Tuning a minibinder against a Bacteroidales START-like protein

The starting design was a 64-residue helical minibinder that laid its second helix across the target, a START-like domain-containing protein from Bacteroidales. All structures and binding outcomes here were computed, and none was measured.

Target sequence: MTKEKFHIEYDMRNTPVAMLWSYISTAYGLKEWFADNARQTGKEVVLDWNGVEQTVQIVAIRTDKFVRYHWAEENDKSYFELRISQSELTDGTMLTVTDFAEPDDVEEAKDLWNYQIETLQRILGCV

Starting binder: LLEEIKRAVETRERIIAELEEEVARTGSQEVYDQLMMAKGILRPLKRLRRAAEQEEAAEAEASQ

Predicted complex (target, then binder):
Amino acid sequence: MTKEKFHIEYDMRNTPVAMLWSYISTAYGLKEWFADNARQTGKEVVLDWNGVEQTVQIVAIRTDKFVRYHWAEENDKSYFELRISQSELTDGTMLTVTDFAEPDDVEEAKDLWNYQIETLQRILGCV
Amino acid sequence: LLEEIKRAVETRERIIAELEEEVARTGSQEVYDQLMMAKGILRPLKRLRRAAEQEEAAEAEASQ
């Protein structure tokens, strides 16, 4: 079954871009909200969820703009991407998540992103 | 190793179903947090299952 691409936008309020960038582009940042633990070697980040390890590779990156991670275990081209931009309406900082999931899993994946991003928002003080 | 991953997926799916019922019944934040933790583990387990299934299929093909 073909995976479905989806986007979710989050309002990060007046979070400084550099601060948000450090949390989405580094293992030190990712382990605070995205995974239980993370370690990085070069362009590879090993993520851990309760003993289940997964490797992602940074396949595209532009400082303070976006980072794209490919799941090393997947044979397809699926990825997730974390992109920083400015809100048209508020001039505040926005974070856009791009992800892929099988159609039956998309809503659950969105619920997970909402939960994880809420943790990030609490850390950054924007909730 | 594939069978261990399959069992882990099935266990998490069962736990999730039970936790969803409990959240619906109680509205408990603690149960909701447990539900989301279980869902967070299920996604990577499914990726591992997919990878292990691909490995097994490749080995079977190579042995023909």

Early in that helix, binder Tyr32, Asp33 and Met36 gathered around Tyr115 on a target helix. In the middle, binder Pro44 rested against the target's strand residues Trp49, Val52 and Gln54. Farther along, binder Arg47 and Arg50 reached a target loop bearing Glu74. Both chains have a Gln54. Each mutant carried binder substitutions made on the best design so far, called the reference, and was compared with it.

For Leu45Asn with Gln54Pro, predicted binding was far lower. Binder Leu45 had covered target Val52, and binder Gln54 had hydrogen-bonded to target Asn75. No reliable pose emerged, but asparagine is a poor partner for valine and proline can break a helix, so either could have hurt.

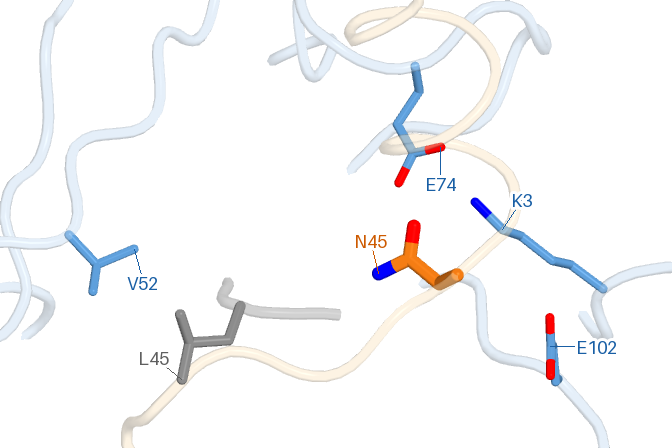
Leu45Asn laid onto the reference pose near target Lys3, Val52, Glu74 and Glu102, with the old side chain gray, the new one orange and target residues blue. These views use one predicted model apiece and draw its polar contacts as dashes; the discussion ignores those that don't recur across predictions.

With Ile41Val and Gln54Glu in place, the binder was predicted to bind about the same. The smaller valine touched target Trp49 instead of Asn50, while glutamate kept the hydrogen bond to target Asn75. The starting design remained the reference.

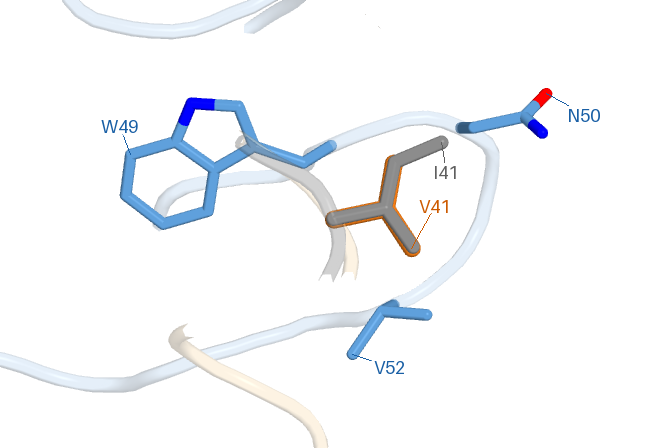
Ile41Val beside target Trp49, Asn50 and Val52.

In the presence of Ile41Tyr and Leu45Pro, modelled binding appeared greatly diminished. The original residues had touched target Asn50 and Val52, and the mutant could not be placed with confidence. A second proline directly after binder Pro44 may have distorted the helix, or tyrosine may have been too bulky.

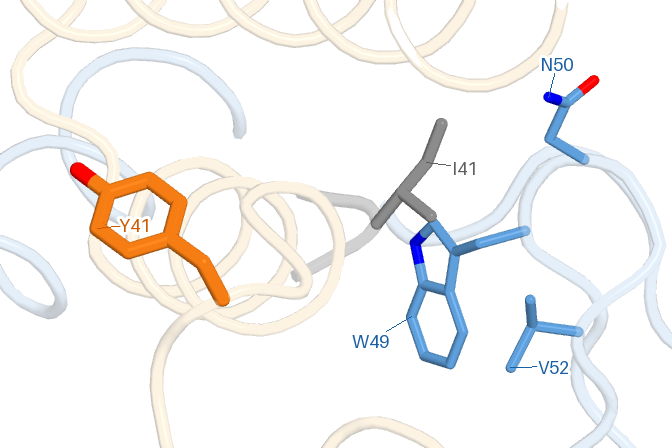
Ile41Tyr laid onto the reference pose near target Trp49, Asn50 and Val52.

Computationally, the binder carrying Pro44Asp, Leu45Gln, Arg47Phe and Gln54Glu bound much less favorably than the reference. Its pose was uncertain. Polar groups replaced the nonpolar cover on target Trp49 and Val52, and phenylalanine could not supply the arginine's hydrogen bond to target Gln54, both plausible costs.

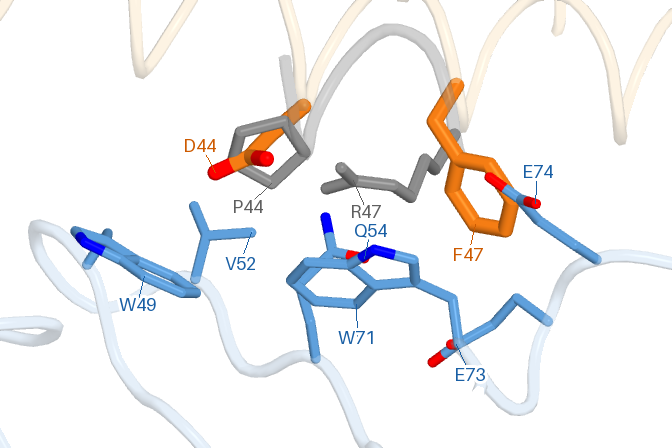
Arg47Phe and Pro44Asp among target Trp49, Val52, Gln54, Trp71 and Glu74.

With Ile41Gln and Pro44Lys, the binder was predicted to hold the target about as firmly. Binder Gln41 found no lasting partner, and binder Met36 lost target Asp111 and Leu112. Lysine still lay against target Trp49 and Gln54, suggesting that its hydrocarbon stem could partly replace proline. Neither substitution was kept.

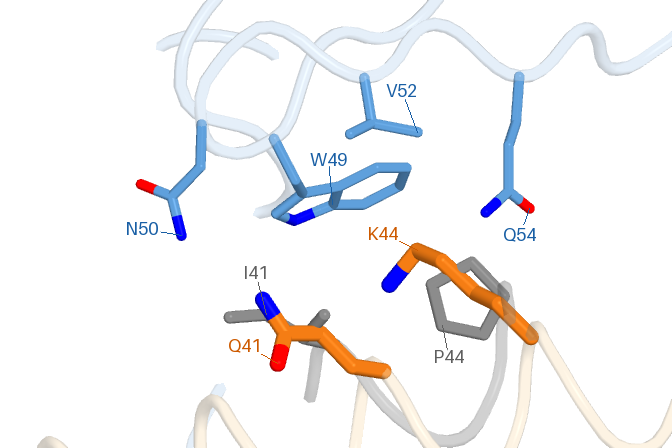
Pro44Lys and Ile41Gln near target Trp49, Asn50, Val52 and Gln54.

The mutant combining Arg12Lys, Lys39Val, Lys46Val and Leu48Lys, modelled with the target, was seemingly a weaker binder. Binder position 46 lost its salt bridge to target Asp105, and position 39 moved from target Glu108 to Tyr115. The whole pose shifted, with the binder's first helix meeting target Tyr115 in place of binder Tyr32 and Asp33. The original lysines may have helped align the binder on the target's acidic patch.

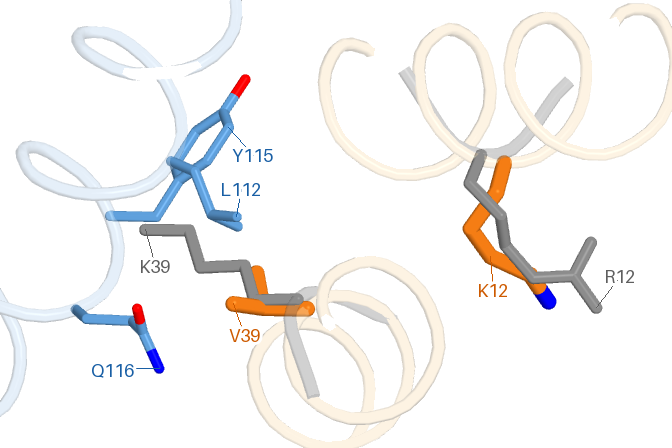
Lys39Val and Arg12Lys, with the old binder laid onto the new pose, near target Leu112, Tyr115 and Gln116.

For Gly40Val with Arg50Asn, computed binding was lower. Valine gained packing against target Trp49 and Gln116, but asparagine gave up salt bridges to target Glu74 and Glu102, and binder Arg43 lost its hydrogen bond to the target's Phe100 backbone. Those losses may have outweighed the added packing.

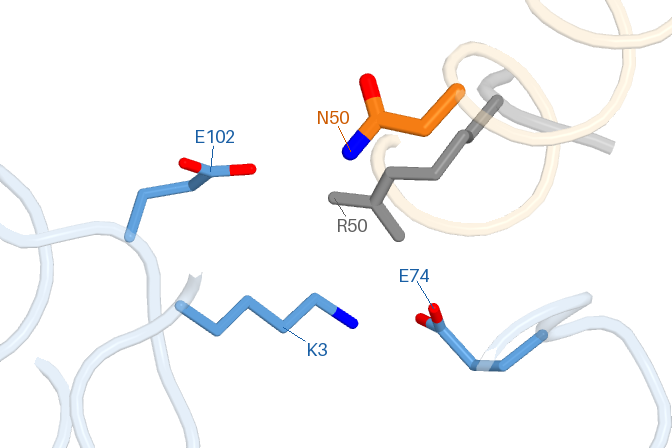
Arg50Asn near target Lys3, Glu74 and Glu102.

With Arg12Leu, Lys39Arg, Ile41Met and Arg47Leu in place, the binder was expected to bind far worse. Binder Arg47 had lain against target Gln54, Trp71 and Glu74, and leucine offers neither its reach nor its hydrogen bonding. No dependable pose emerged, however, and the four effects could not be separated.

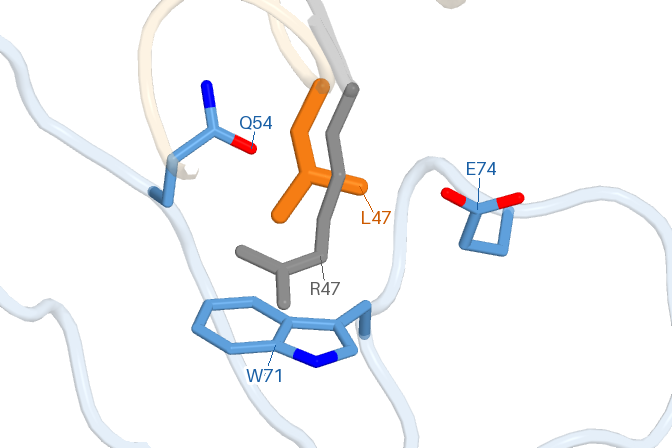
Arg47Leu beside target Gln54, Trp71 and Glu74.

In the presence of Arg12Glu, Tyr32Leu, Arg43Phe and Arg47Lys, predicted binding fell sharply. No trustworthy pose was found. Phenylalanine could not reproduce binder Arg43's bonds to target Asp99 and the Phe100 backbone, but the mutant also removed the ring facing target Tyr115 and the arginine beside target Trp71.

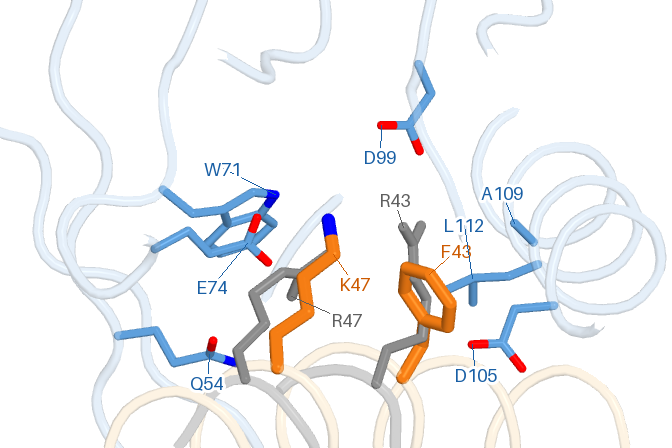
Arg43Phe and Arg47Lys among target Gln54, Trp71, Glu74, Asp99 and Leu112.

Computationally, the binder carrying Ile41Val and Leu48His bound more favorably than the reference. Valine left target Asn50 for Trp49 and Val52. Where leucine had only grazed the target, histidine hydrogen-bonded to its Glu53 backbone and to Glu73, suggesting that this edge suits a polar ring. Ile41Val had brought no gain alongside Gln54Glu, which hints at a role for histidine, though neither was tested alone. This mutant became the reference.

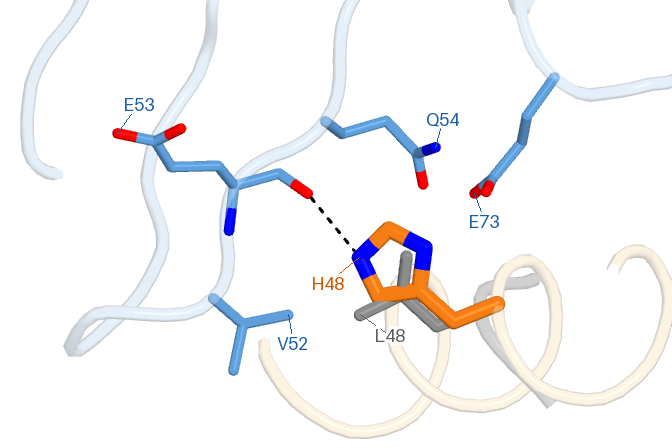
Leu48His beside target Val52, Glu53, Gln54 and Glu73.

With Met36Ile, Leu45Tyr, Lys46Arg and Arg50Glu, the modelled binder held the target far less firmly. Its placement was unresolved. Glutamate at binder position 50 would probably repel target Glu74 and Glu102, while the new shapes at 36 and 45 may have fitted poorly against the target's helix and Val52.

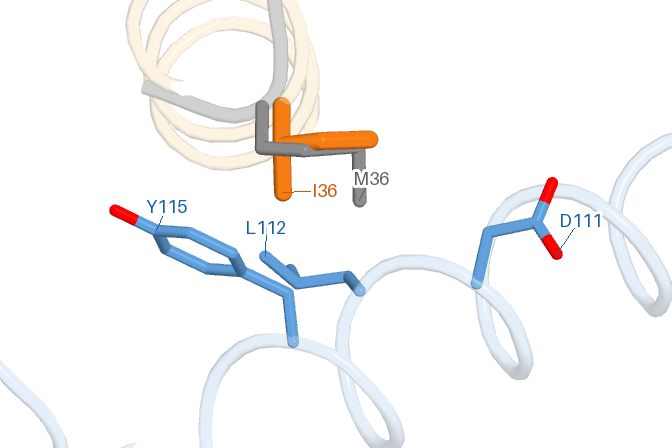
Met36Ile near target Asp111, Leu112 and Tyr115.

The mutant pairing Pro44Ala with Gln54Glu was, as modelled, seemingly a weaker binder. Glutamate kept the bond to target Asn75, but alanine touched only target Gln54, leaving Trp49 and Val52. Binder Arg47 also lost its salt bridge to target Glu74. Thinner central packing, with nothing added nearby to compensate, may have loosened neighboring contacts.

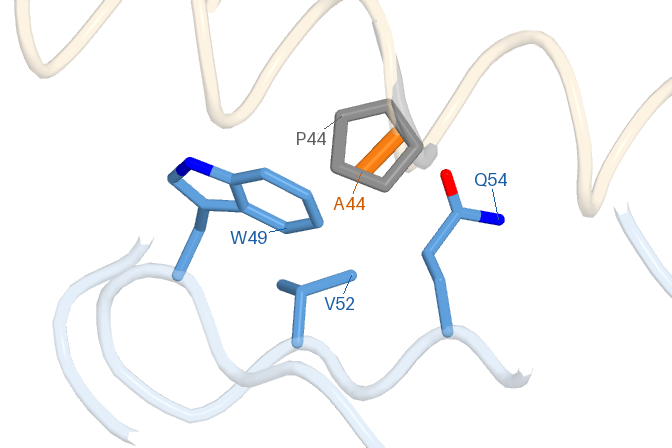
Pro44Ala facing target Trp49, Val52 and Gln54.

For Asp33Met with Pro44Met, predicted binding was much lower. Binder position 33 lost its hydrogen bond to target Tyr115. Binder Met44 retained proline's partners, yet binder Val41 and Leu45 came off target Val52, and binder His48 lost its bond to target Glu73. The longer side chain may have displaced its neighbors, although lysine had been tolerated there earlier and methionine's effect was not isolated.

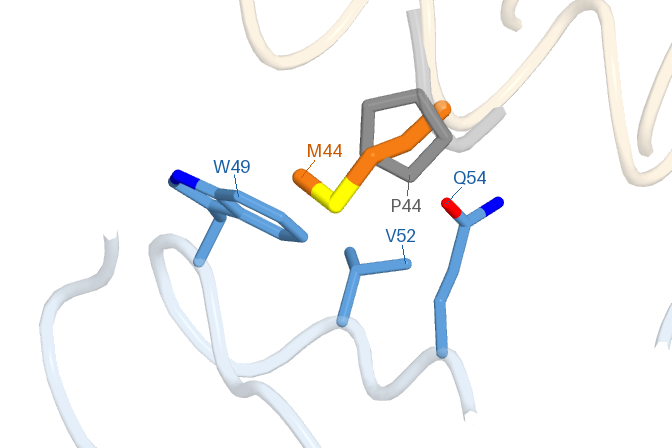
Pro44Met facing target Trp49, Val52 and Gln54.

With Glu20Lys, Tyr32Glu, Met36Gln and Arg47Pro in place, the binder was predicted to bind far worse. It settled into no convincing pose. Lysine removed a negative charge near target Glu108, but polar side chains replaced two that had rested on target Tyr115. Proline also sacrificed the arginine's bonds to target Gln54 and Glu74 and may have bent the helix.

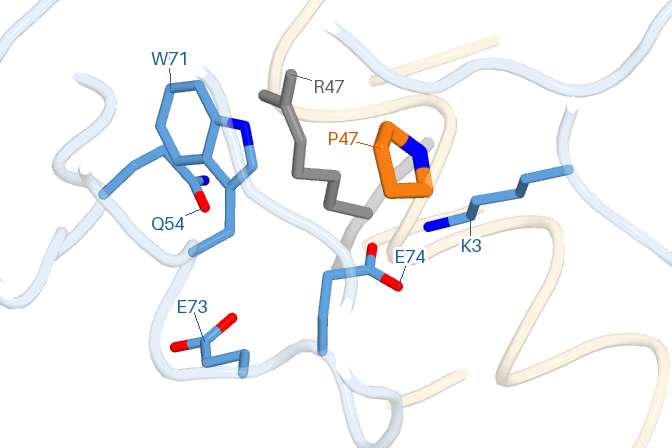
Arg47Pro near target Gln54, Trp71, Glu73 and Glu74.

In the presence of Asp33Ala, Pro44Ile, His48Met and Arg50Asn, computed binding appeared greatly diminished. Hydrogen bonds to target Tyr115, Glu53 and Glu73 disappeared, as did binder Arg50's salt bridges. Isoleucine reached target Trp49 and Gln54 but missed Val52. Losses along the whole helix probably added up.

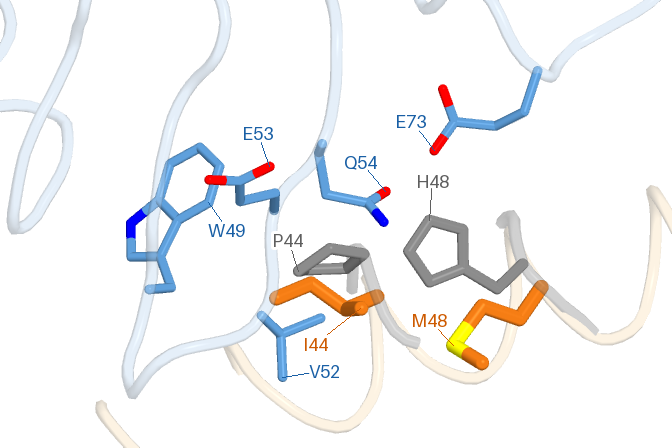
Pro44Ile and His48Met near target Trp49, Val52, Glu53, Gln54 and Glu73.

Computationally, the binder carrying Tyr32Phe, Met37Gln, Gly40Leu and Pro44Ala bound more favorably than the reference. Phenylalanine stayed against target Tyr115, which glutamine only brushed. Where glycine had made little contact, leucine met target Trp49, Leu112 and Gln116. Alanine kept target Val52 and Gln54, and leucine may have made up for its lost contact with Trp49. Binder His48 gained a hydrogen bond to target Gln54, while binder Arg43 let go of target Asp99 and Phe100. All four substitutions passed into the new reference, their separate contributions unknown.

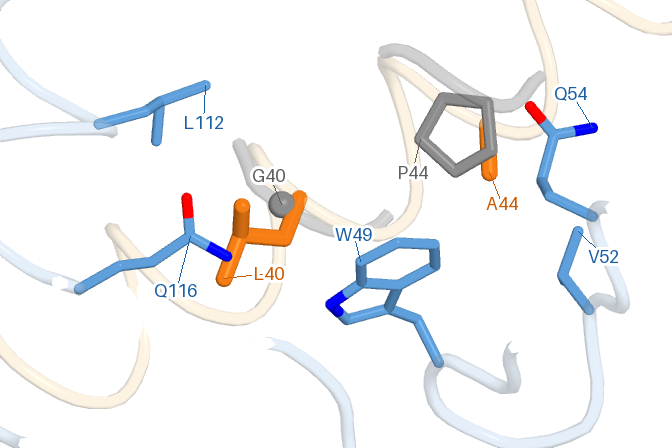
Pro44Ala and Gly40Leu among target Trp49, Val52, Gln54, Leu112 and Gln116.

With Ala8Leu and Gln54Glu, the binder was expected to hold the target about as firmly. Position 8, on the binder's first helix, had no lasting target partner before or after, and glutamate again preserved the hydrogen bond to target Asn75. Neither was kept.

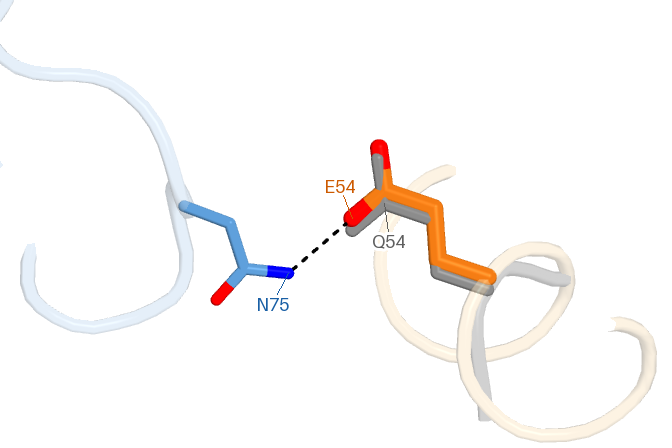
Gln54Glu beside target Asn75.

The mutant with Glu10Ala, Arg12Gln, Arg43Gln and Ala44Ser, modelled in the complex, was seemingly no different as a binder. Neither new first-helix residue engaged the target. Binder Gln43 leaned on target Leu112, which arginine had only skimmed, and binder Ser44 kept alanine's partners while adding a backbone hydrogen bond to target Gln54. Binder Arg47 lost its salt bridge to target Glu74, perhaps offsetting these gains. The reference stood.

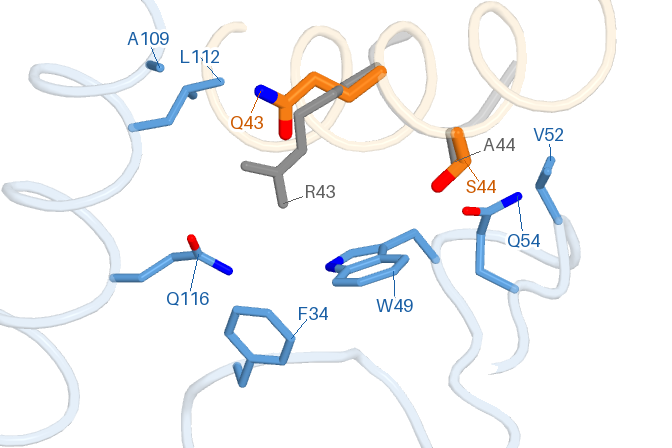
Ala44Ser and Arg43Gln near target Phe34, Trp49, Val52, Gln54 and Leu112.

The best design carried Tyr32Phe, Met37Gln, Gly40Leu, Ile41Val, Pro44Ala and Leu48His. It was predicted to bind far better than the start, with a confidently modelled interface.

Final binder: LLEEIKRAVETRERIIAELEEEVARTGSQEVFDQLMQAKLVLRALKRHRRAAEQEEAAEAEASQ

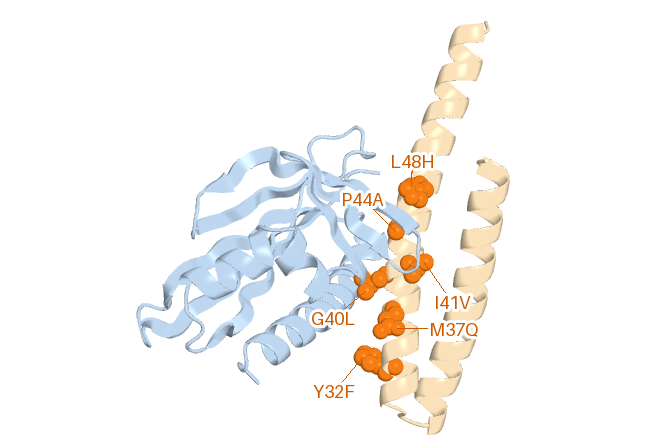
The final complex, with the target pale blue, the binder pale orange and side chains that differ from the start as orange spheres.

Because substitutions always came in groups, the preferences at single positions are inferences. The predictions favored a nonpolar center on the binder, with Leu40 and Val41 on target Trp49, Leu45 on target Val52, and a small residue at 44 once Leu40 was present. At one end, they favored an aromatic ring at binder position 32, a hydrogen-bonding Asp33 and a flexible Met36 around target Tyr115, with binder Lys39 facing target Glu108. At the other, they favored hydrogen-bond donors and positive charge, with binder Arg47, His48 and Arg50 meeting target Gln54, Glu73 and Glu74. Binder position 54 accepted glutamine or glutamate, and 43 accepted glutamine in the final background. The predictions disfavored mutants that put new prolines in the contact helix, replaced binder Asp33, Leu45 or Arg47, or removed the positive charge at 50.